# Antibody Fv variants against a RimJ/RimL family N-acetyltransferase

The target was a RimJ/RimL family protein N-acetyltransferase from Eubacteriales.

Target sequence (residues unprefixed): MLRLRPFKPCDAQCVAQWCKDKDVYNKWGGMLIGEFPLSADDINKVYFEKNGHCEEPDNFYPMVAFDESGVVGHFIMRYIHGDNRVLRFGWVIVDNTKRGKRIGQNMLSLGLKYAFEILGVAEVTIGVFENNIPARKCYTSIGFHESPNIPAHMSEVDGEQWNTLELIITKEEFEKE

Starting Fv (heavy chain H:, light chain L:, each numbered sequentially): VH: QVQLVQSGAEVKKPGSSVKVSCKASGGTFILYDLSWVRQAPGQGLEWMGWINIVTGITNYAQKFQGRVIITADESSNTAYMELNSLKSEDTAVYYCAKIFWIQKFKKGGSDFEVKTIWGQGTMVTVSS VL: DIVLTQTPLSLPVSLGDQASISCRSSQSPPPIYGYPPLHWYLQKPGQSPKLLIYKVSDRASGVPDRFSGSGSGTDFTLKISRVEAEDLGVYFCSQSGRYQMITFGAGTKLELK

The predicted pose of the binder on its target:
């Protein structure tokens, strides 16, 4: 049975392990945390000493998903600056040894339920690299779609130009299923 | 370097339609979205609308709702703007333009650079 | 709907003068990616507009440091510390908004006296 809880410093070693592949590191946005290969200390420094790079204090909510086997997934939540009705998911990653078990979909579905039913937000957003096909399929399968309001942006990753798509799901859309 | 190349000038009669093309070329960069902006002689810039070239989703300025149709052909990286029921006040240079938001990664977070590319413009003259 | 009001509409100068152009927004521009999406363009005769300043105060690549942008809230300013001949033309402020809408000011023509 999959559950969510707040991220603890001891969880960082799981995330570092999942990011040992350079392609996973790049598509996860690991360059915002530290150089490849990432360490648990790199992750904990950014999350707990640098407020996850959030400008606003107390606006970084890292979470883990766990089951009987232990920690199996991770994502973060933060409110959009100046608008507490909009929550953003980010830094989504799962244990890649458990493929085919829908951990990403189930984890984020629990996150959406918490966002809409407990936090009472109107919208949830998430960014994803255009070339990250597995993540895009995961997000669209649970109701995310491209935002008409937030333009895509470009990033330079290892000398290449990657597009980041902005995806959204509204409370109304989530409630309709 | 990416360029936006537009179709040539057109002379039209009132009540007719015009369709202007805009093709992205140069390198392997694929245009994701595009805006259309016009400028009447001696006047300022006026946004007409925007299209996501991949999905075909559009957004039009209210002034042009019902008269403008923006379409795209993703395979040729080309967008089109059609303006119907032309009037003399539609005489203008029509531009396609793209605003790029470019994330720059760094250890302390990220910053955004903005760049723009404009087509060369297409003169559309509406006269009887 | 946001309206951008530029003043003056015409700015006669001598080469070497300081120049200052105002752009007032009817509402504070909503941020995009956490930044005010207020930009300045220069359009020279017979050319497409070119980006000069983005995010209120950042110079686009190749733009000389005699150009500076400033402002906050609803009031924004473009300054040229010493006008050169290649600076002549029409200056537009613009704002990127919701639904990928772009709003332009009416323009300010910088011209010789």
């Amino acid at each position: 049975m999959l559950r969510l809880r707040p991220f603890k410093p001891c969880d960082a070693q799981c995330v570092a392990q999942w990011c040992k592949d350079k392609d996973v590191y790049n598509k996860w946005g690991g360059m915002l945390i530290g150089e490849f290969p990432l360490s648990a200390d790199d992750i904990n420094k950014v999350y707990f000493e640098k407020n996850g790079h959030c400008e606003e204090p107390d606006n970084f909510y890292p979470m883990v998903a766990f089951d009987e086997s232990g920690v199996v997934g991770h994502f973060i939540m933060r409110y959009i600056h100046g608008d507490n009705r909009v929550l953003r998911f980010g830094w989504v990653i799962v244990d890649n040894t458990k493929r085919g078990k829908r951990i990403g979909q189930n984890m984020l579905s629990l996150g959406l339920k918490y966002a809409f039913e407990i936090l009472g937000v109107a919208e949830v957003t998430i960014g994803v690299f255009e070339n990250n096909i597995p993540a895009r399929k995961c997000y669209t399968s649970i109701g995310f779609h491209e935002s008409p309001n937030i333009p895509a942006h470009m990033s330079e990753v290892d000398g290449e130009q990657w597009n980041t798509l902005e995806l959204i799901i509204t409370k109304e859309e989530f409630e309709k299923e | 370097q990416v360029q936006l190349v537009q179709s040539g000038a057109e002379v039209k009669k009132p009540g007719s339609s015009v369709k202007v093309s805009c093709k992205a070329s140069g390198g392997t960069f694929i245009l994701y979205d595009l805006s259309w902006v016009r400028q009447a002689p001696g006047q300022g810039l006026e946004w007409m609308g925007w299209i996501n070239i991949v999905t075909g989703i559009t957004n039009y300025a209210q002034k042009f709702q019902g008269r403008v149709i923006i379409t795209a052909d993703e395979s040729s990286n080309t967008a089109y703007m059609e303006l119907n029921s032309l009037k003399s006040e539609d005489t203008a240079v029509y531009y396609c333009a793209k605003i790029f938001w470019i994330q720059k990664f760094k250890k302390g977070g990220s910053d955004f650079e903005v760049k723009t590319i404009w087509g060369q413009g297409t003169m559309v003259t509406v006269s009887s | 709907d946001i309206v951008l009001t530029q003043t003056p509409l015409s700015l006669p100068v001598s080469l070497g003068d300081q120049a200052s152009i105002s752009c007032r927004s009817s509402q504070s521009p909503p941020p995009i990616y956490g930044y005010p999406p207020l930009h300045w363009y220069l359009q020279k005769p017979g050319q497409s507009p070119k980006l000069l300043i983005y995010k209120v105060s950042d110079r686009a690549s190749g733009v000389p440091d005699r150009f500076s942008g400033s402002g906050s809230g609803t009031d924004f300013t473009l300054k040229i510390s010493r006008v050169e001949a290649e600076d002549l033309g029409v200056y537009f402020c613009s704002q990127s908004g919701r639904y990928q809408m772009i709003t332009f000011g009416a323009g300010t023509k910088l011209e010789l006296k």

All structures and binding effects described here were predicted by computation, and none was measured.

## H:I102P, H:F105L and L:Y33F

In CDR-H3, H:I102 packed against M154, and H:F105 against M31, L32 and S155. In CDR-L1, L:Y33 lay against I150, P151 and H153, hydrogen bonding to H153 and the P151 backbone. The three replacements yielded a binder predicted to grip the target far less firmly than the starting sequence, which remained the parent.

The variant could not be placed reliably on the target. Proline may have distorted CDR-H3, or the tyrosine hydroxyl may have been missed.

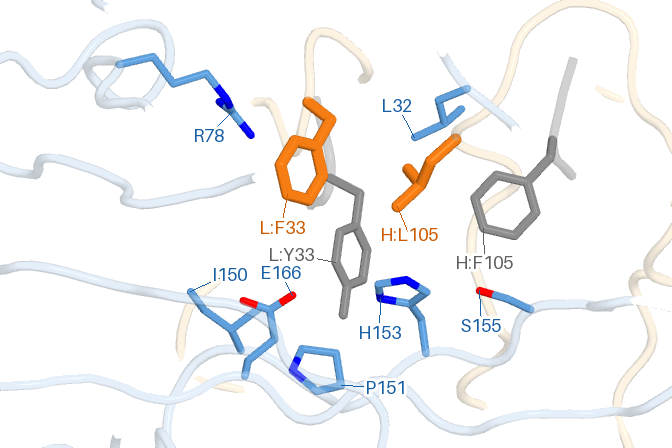
L:Y33F and H:F105L near target L32, P151, H153 and S155, with the variant overlaid on the parent's pose (old side chains gray, new ones orange, target residues blue). In every panel, a dashed line is a polar contact in that particular model; the description keeps to bonds found in a majority of the models.

## H:Q103M, H:F105I and L:Y99L

H:Q103 packed against and hydrogen bonded to H153 and S155, and paired backbones with M154. H:F105 covered M31, L32 and S155, while L:Y99 in CDR-L3 only grazed P148 and N149. What these replacements did was boost predicted binding, and the variant became the parent sequence.

H:M103 kept the backbone pairing and S155 contact, and H:I105 stayed on M31 and L32. L:L99 made a backbone hydrogen bond to N149, and L:Y33 gained one to the H153 backbone. Aliphatic side chains may have fitted better, though no replacement could be credited individually.

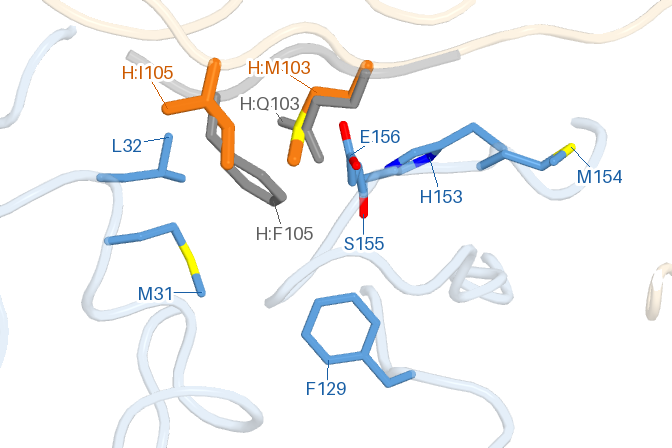
H:Q103M and H:F105I beside target M31, L32, M154 and S155.

## H:Y32R, L:Y33G and L:R98L

H:Y32 in CDR-H1 rested on E130, A152 and L165 and hydrogen bonded to E146. L:Y33 held I150, P151, H153 and E166, and L:R98 touched N149. As for this variant, it ended up binding worse in the prediction and was dropped.

H:R32 formed salt bridges with E130 and E146, and L:L98 still touched N149, but L:G33 made no lasting contact. Removing the light-chain tyrosine probably cost more than the charge pairing could repay.

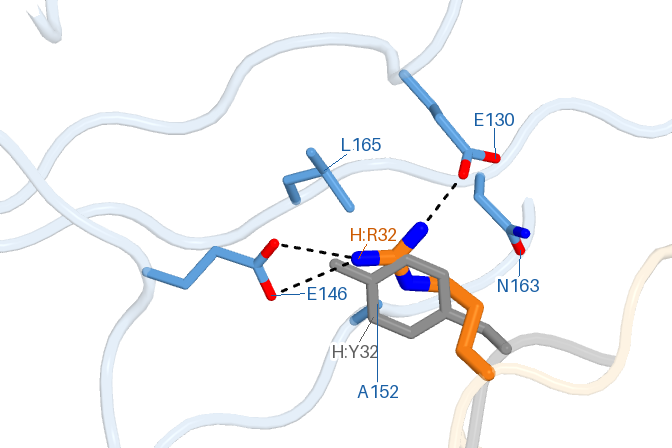
H:Y32R among target E130, E146, A152 and L165.

## H:G108Y, L:Y33W and L:L99Y

H:G108 in CDR-H3 brushed H53, L:Y33 hydrogen bonded to P151 and H153, and L:L99 bonded to N149. With these replacements predicted binding suffered, so the parent sequence was kept.

H:Y108 and L:Y99 paired backbones with E55 and P148, respectively. L:W33 packed on I150, H153 and E166 without the tyrosine's hydrogen bonds, and H:N52 lost its bond to E146. Aromatic bulk apparently did not make up for those polar contacts.

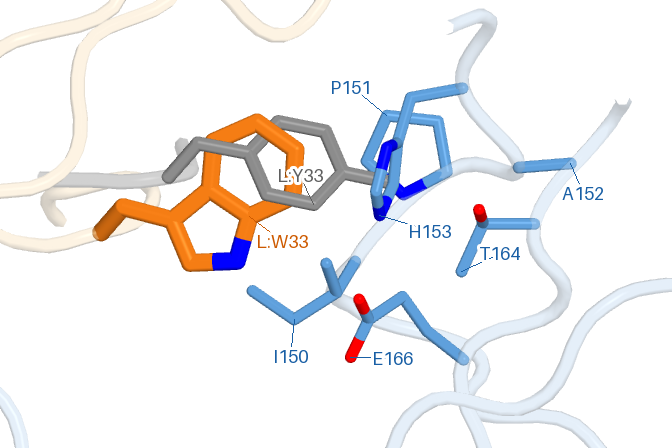
L:Y33W against target I150, P151, H153 and E166.

## H:V54Q, H:I102W and L:Y33E

H:V54 in CDR-H2 and H:I102 made only glancing contact with E130 and M154, respectively, whereas L:Y33 was closely engaged with I150, P151 and H153. With all three replaced, the binder appeared in the model to bind far less tightly and was discarded.

No dependable pose emerged. Glutamate at L:33 would have removed the ring and put a negative charge near E166, although the bulky H:W102 could also have interfered.

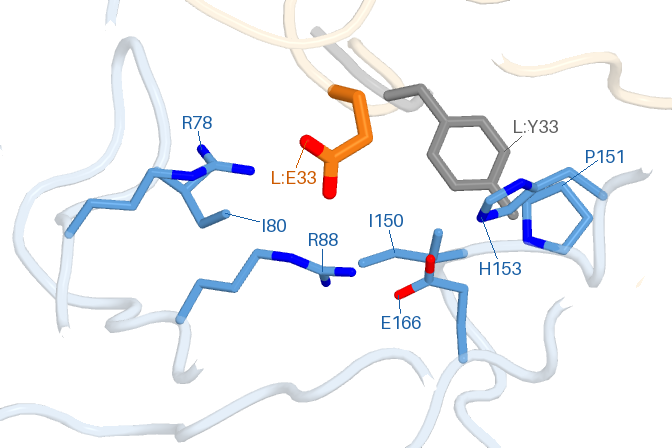
L:Y33E near target I150, P151, H153 and E166.

## H:M103S and H:I105F

H:M103 paired backbones with M154 and touched S155, and H:I105 sat on M31 and L32. Between variant and parent sequence, the predicted advantage went to the parent, which was retained.

H:S103 kept the same partners, and H:F105 added S155, so the contacts did not explain the decline. Methionine with isoleucine may simply have filled the space better.

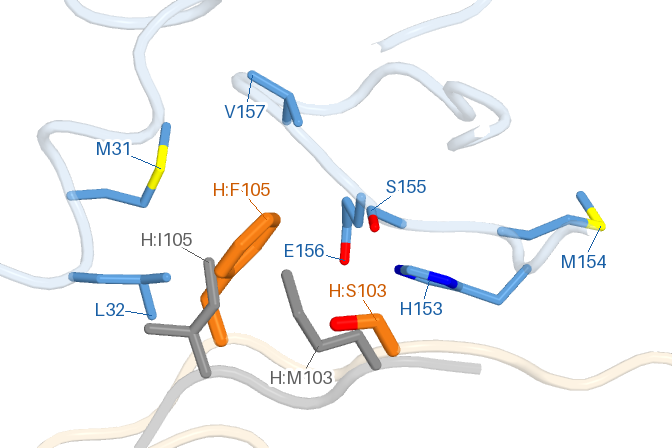
H:M103S and H:I105F beside target M31, L32, M154 and S155.

## L:I32Y

L:I32 in CDR-L1 packed against P151. Its replacement yielded a binder predicted to grip far less firmly than the parent sequence, and it was not kept.

The model found no convincing pose. Because this was a lone replacement, the position evidently tolerated tyrosine poorly, perhaps for lack of room beside L:Y33.

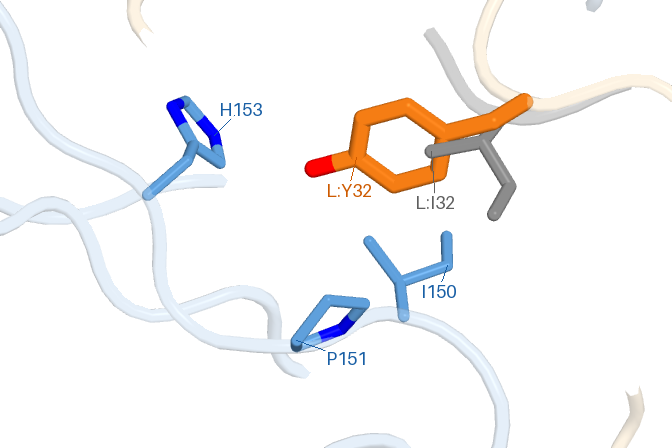
L:I32Y next to target I150, P151 and H153.

## H:F29Y and H:G108N

H:F29 in CDR-H1 lay against M154, and H:G108 skimmed H53. What the pair of replacements did was reduce predicted binding, leaving the parent sequence in place.

H:Y29 scarcely reached M154, H:N108 had no stable partner, and L:Y33 lost its bond to the H153 backbone. The added hydroxyl may have suited the nonpolar methionine poorly, or the loop may have needed glycine's flexibility.

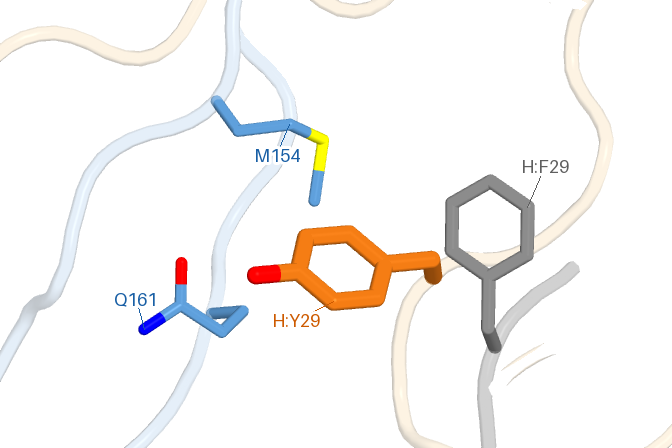
H:F29Y near target M154 and Q161.

## L:Q100G

L:Q100 in CDR-L3 hydrogen bonded to the P148 backbone and packed on P151. As for the glycine variant, it ended up with about the same predicted binding and was not adopted.

L:G100 made no lasting contact and L:L99 lost its bond to N149, but L:R98 picked up P148 and a hydrogen bond to N149, while H:W101 packed on P151. These neighbors probably compensated for the glutamine.

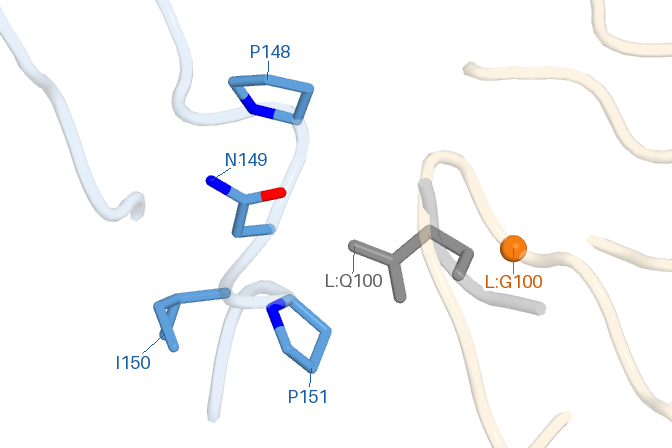
L:Q100G beside target P148, N149 and P151.

## H:I57E and L:Q100R

H:I57 in CDR-H2 had no consistent target contact, and L:Q100 engaged P148 and P151. On the matter of these replacements, predicted binding improved, and both entered the parent sequence.

H:E57 also stayed clear of the target. L:R100 hydrogen bonded to the S147 and P148 backbones and packed on N149 and P151. Meanwhile H:Y32 moved its hydrogen bond from E146 to E130, and H:N52 let go of E146. Arginine's longer reach was a plausible source of the gain, but it was not tested alone.

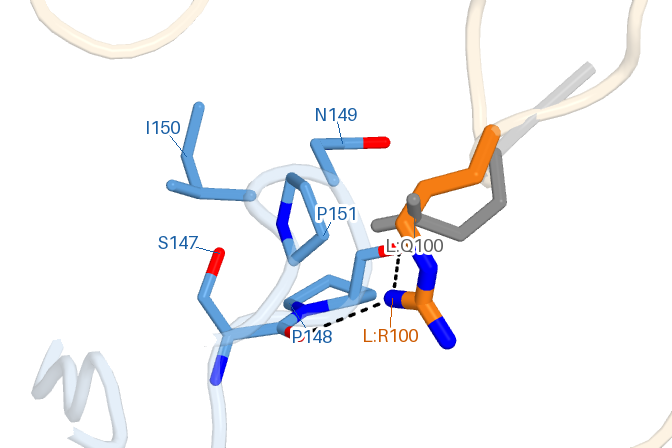
L:Q100R along target S147, P148, N149 and P151.

## H:N52K

H:N52 in CDR-H2 was by then only just in contact with E146. With lysine there, the binder appeared in the model to bind about as tightly, and the parent sequence stood.

H:K52 formed a salt bridge with E146, but H:Y32 lost its E130 hydrogen bond and N163 contact, and L:R100 its bond to S147. The gain and losses seemed to cancel.

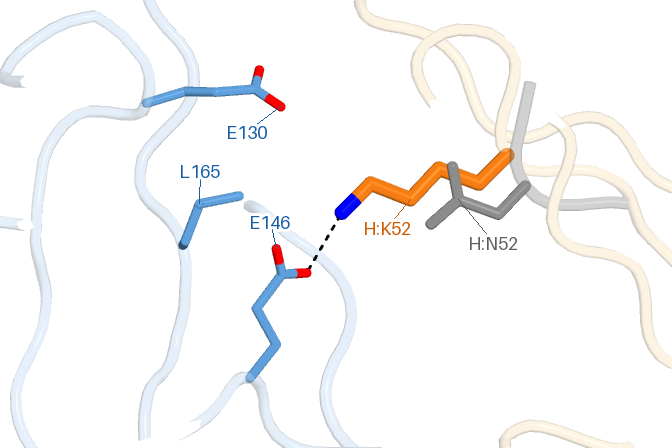
H:N52K near target E130, E146 and L165.

## H:I30E and H:G108L

H:I30 in CDR-H1 lightly touched M154, as H:G108 did H53. In predicted binding, the advantage lay with the parent sequence, so neither replacement was kept.

H:E30 hydrogen bonded to N163, and H:L108 remained marginal to H53. The contacts offered no clear explanation, although an acid near the target's glutamates or a stiffer CDR-H3 could have been costly.

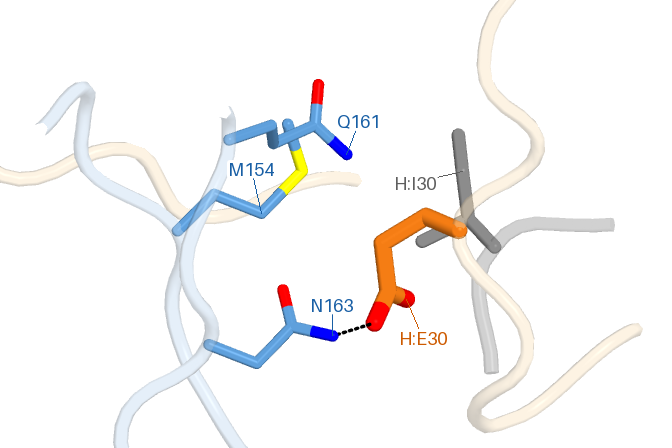
H:I30E near target M154, Q161 and N163.

## H:F112H and L:Y33L

H:F112 in CDR-H3 and L:Y33 both packed against H153, and the tyrosine also hydrogen bonded to it and to P151. Replacing them yielded a binder predicted to grip far less firmly, and the parent sequence was retained.

H:H112 hardly met H153. L:L33 still touched I150, H153 and E166 but made no hydrogen bonds. Weakening both contacts with H153 at once probably explained the large drop.

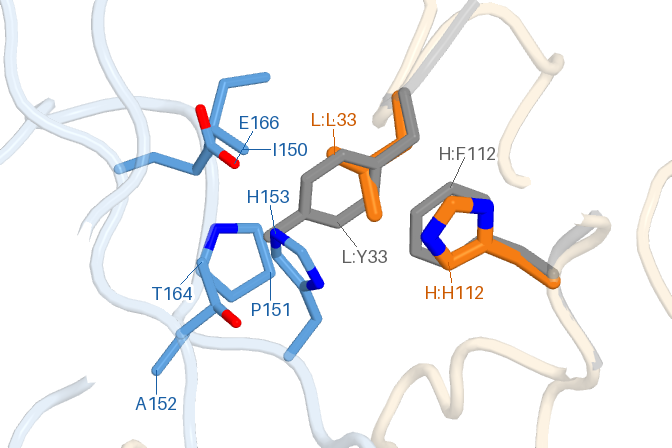
L:Y33L and H:F112H around target I150, H153 and E166.

## H:Y32R

H:Y32 hydrogen bonded to E130 and packed on E130, A152, N163 and L165. What this lone replacement did was boost predicted binding, making the variant the parent sequence.

H:R32 formed salt bridges with E130 and E146 while still lying against N163 and L165. H:N52 regained E146, though L:R100 lost its bonds to the target backbone. A long, positive side chain apparently suited this acidic pair, which suggested that its companions had caused the earlier decline with H:Y32R.

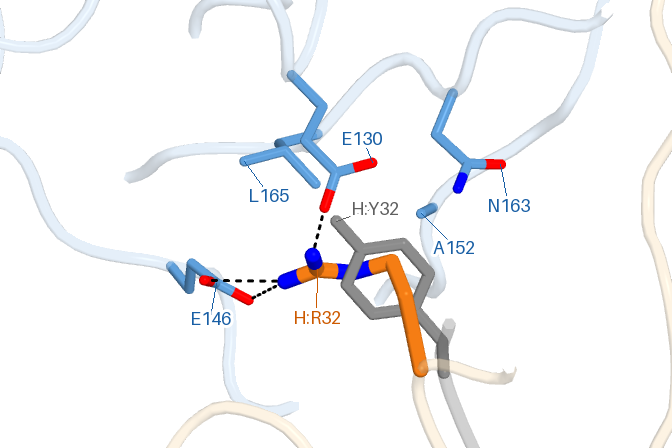
H:Y32R among target E130, E146, N163 and L165.

## H:W101L and L:L99M

H:W101 in CDR-H3 packed on P151 and H153 and paired backbones with M154. L:L99 touched P148 and made a backbone hydrogen bond to N149. As for this variant, it ended up binding far worse in the prediction and was set aside.

Both new residues kept the same partners, but H:F112 lost H153, L:Y33 stopped packing on P151, and H:R32 lost N163. The broad tryptophan ring may have supported the surrounding contacts, though L:M99 could have contributed to the drop.

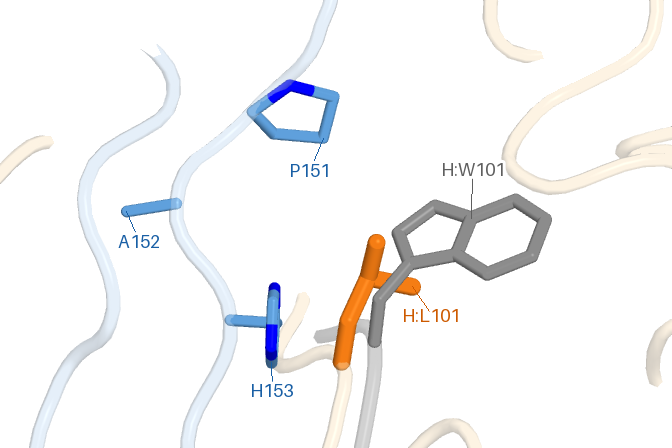
H:W101L against target P151, A152 and H153.

## L:I32Y in the parent carrying H:R32

L:I32 still rested on P151. When tyrosine was tried in this background, predicted binding suffered greatly, and the parent sequence was kept.

L:Y32 packed on I150, P151 and H153 and hydrogen bonded to the latter two. L:Y33 lost its bond to the P151 backbone and gained one to E166, while H:M103 lost S155 and H:R32 lost N163. The new tyrosine seemed to compete for its neighbor's site, consistent with crowding in both backgrounds.

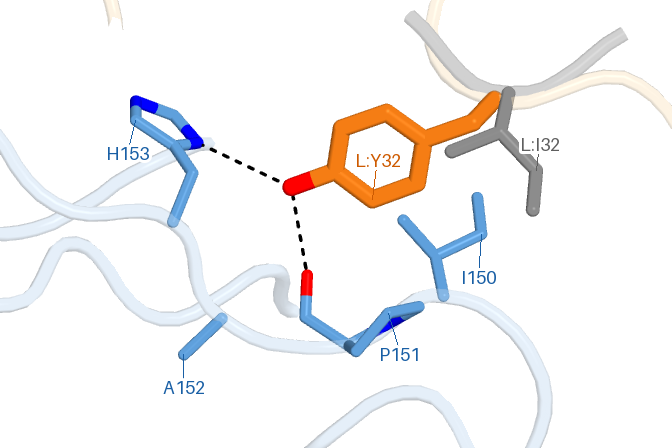
L:I32Y beside target I150, P151, A152 and H153.

## The resulting design

The best design carried H:Y32R, H:I57E, H:Q103M, H:F105I, L:Y99L and L:Q100R. It had a confidently modelled interface and was predicted to bind far better than the starting sequence.

Final sequence: VH: QVQLVQSGAEVKKPGSSVKVSCKASGGTFILRDLSWVRQAPGQGLEWMGWINIVTGETNYAQKFQGRVIITADESSNTAYMELNSLKSEDTAVYYCAKIFWIMKIKKGGSDFEVKTIWGQGTMVTVSS VL: DIVLTQTPLSLPVSLGDQASISCRSSQSPPPIYGYPPLHWYLQKPGQSPKLLIYKVSDRASGVPDRFSGSGSGTDFTLKISRVEAEDLGVYFCSQSGRLRMITFGAGTKLELK

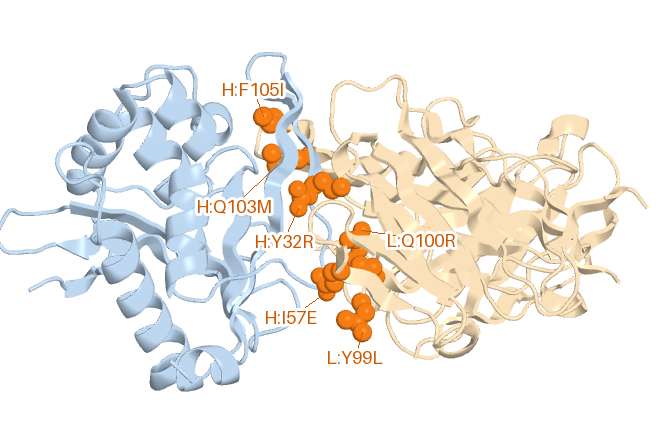
The whole final complex, with the target pale blue, the binder pale orange and side chains that differ from the start as orange spheres.

## What the predictions favored on this target

The interface centered on the target stretch from P148 to S155. The predictions favored aromatic side chains around P151 and H153, supplied by H:W101, H:F112 and the hydrogen-bonding L:Y33, with a compact, nonpolar L:I32 alongside. M154 was held by H:F29 and H:F100 and by backbone pairing with H:W101 and H:M103.

The clearest single gain came from arginine at H:32, facing E130 and E146, whereas lysine at H:52 brought no net benefit. Aliphatic H:M103 and H:I105 near M31, L32 and S155, and L:L99 and L:R100 near P148 to P151, were favored as parts of combined replacements.

The predictions argued most directly against tyrosine at L:32. Every variant that replaced L:Y33, H:W101, H:F112, H:F29, H:I102 or H:G108 also fared worse, though always with other changes present, so these residues seemed best left alone.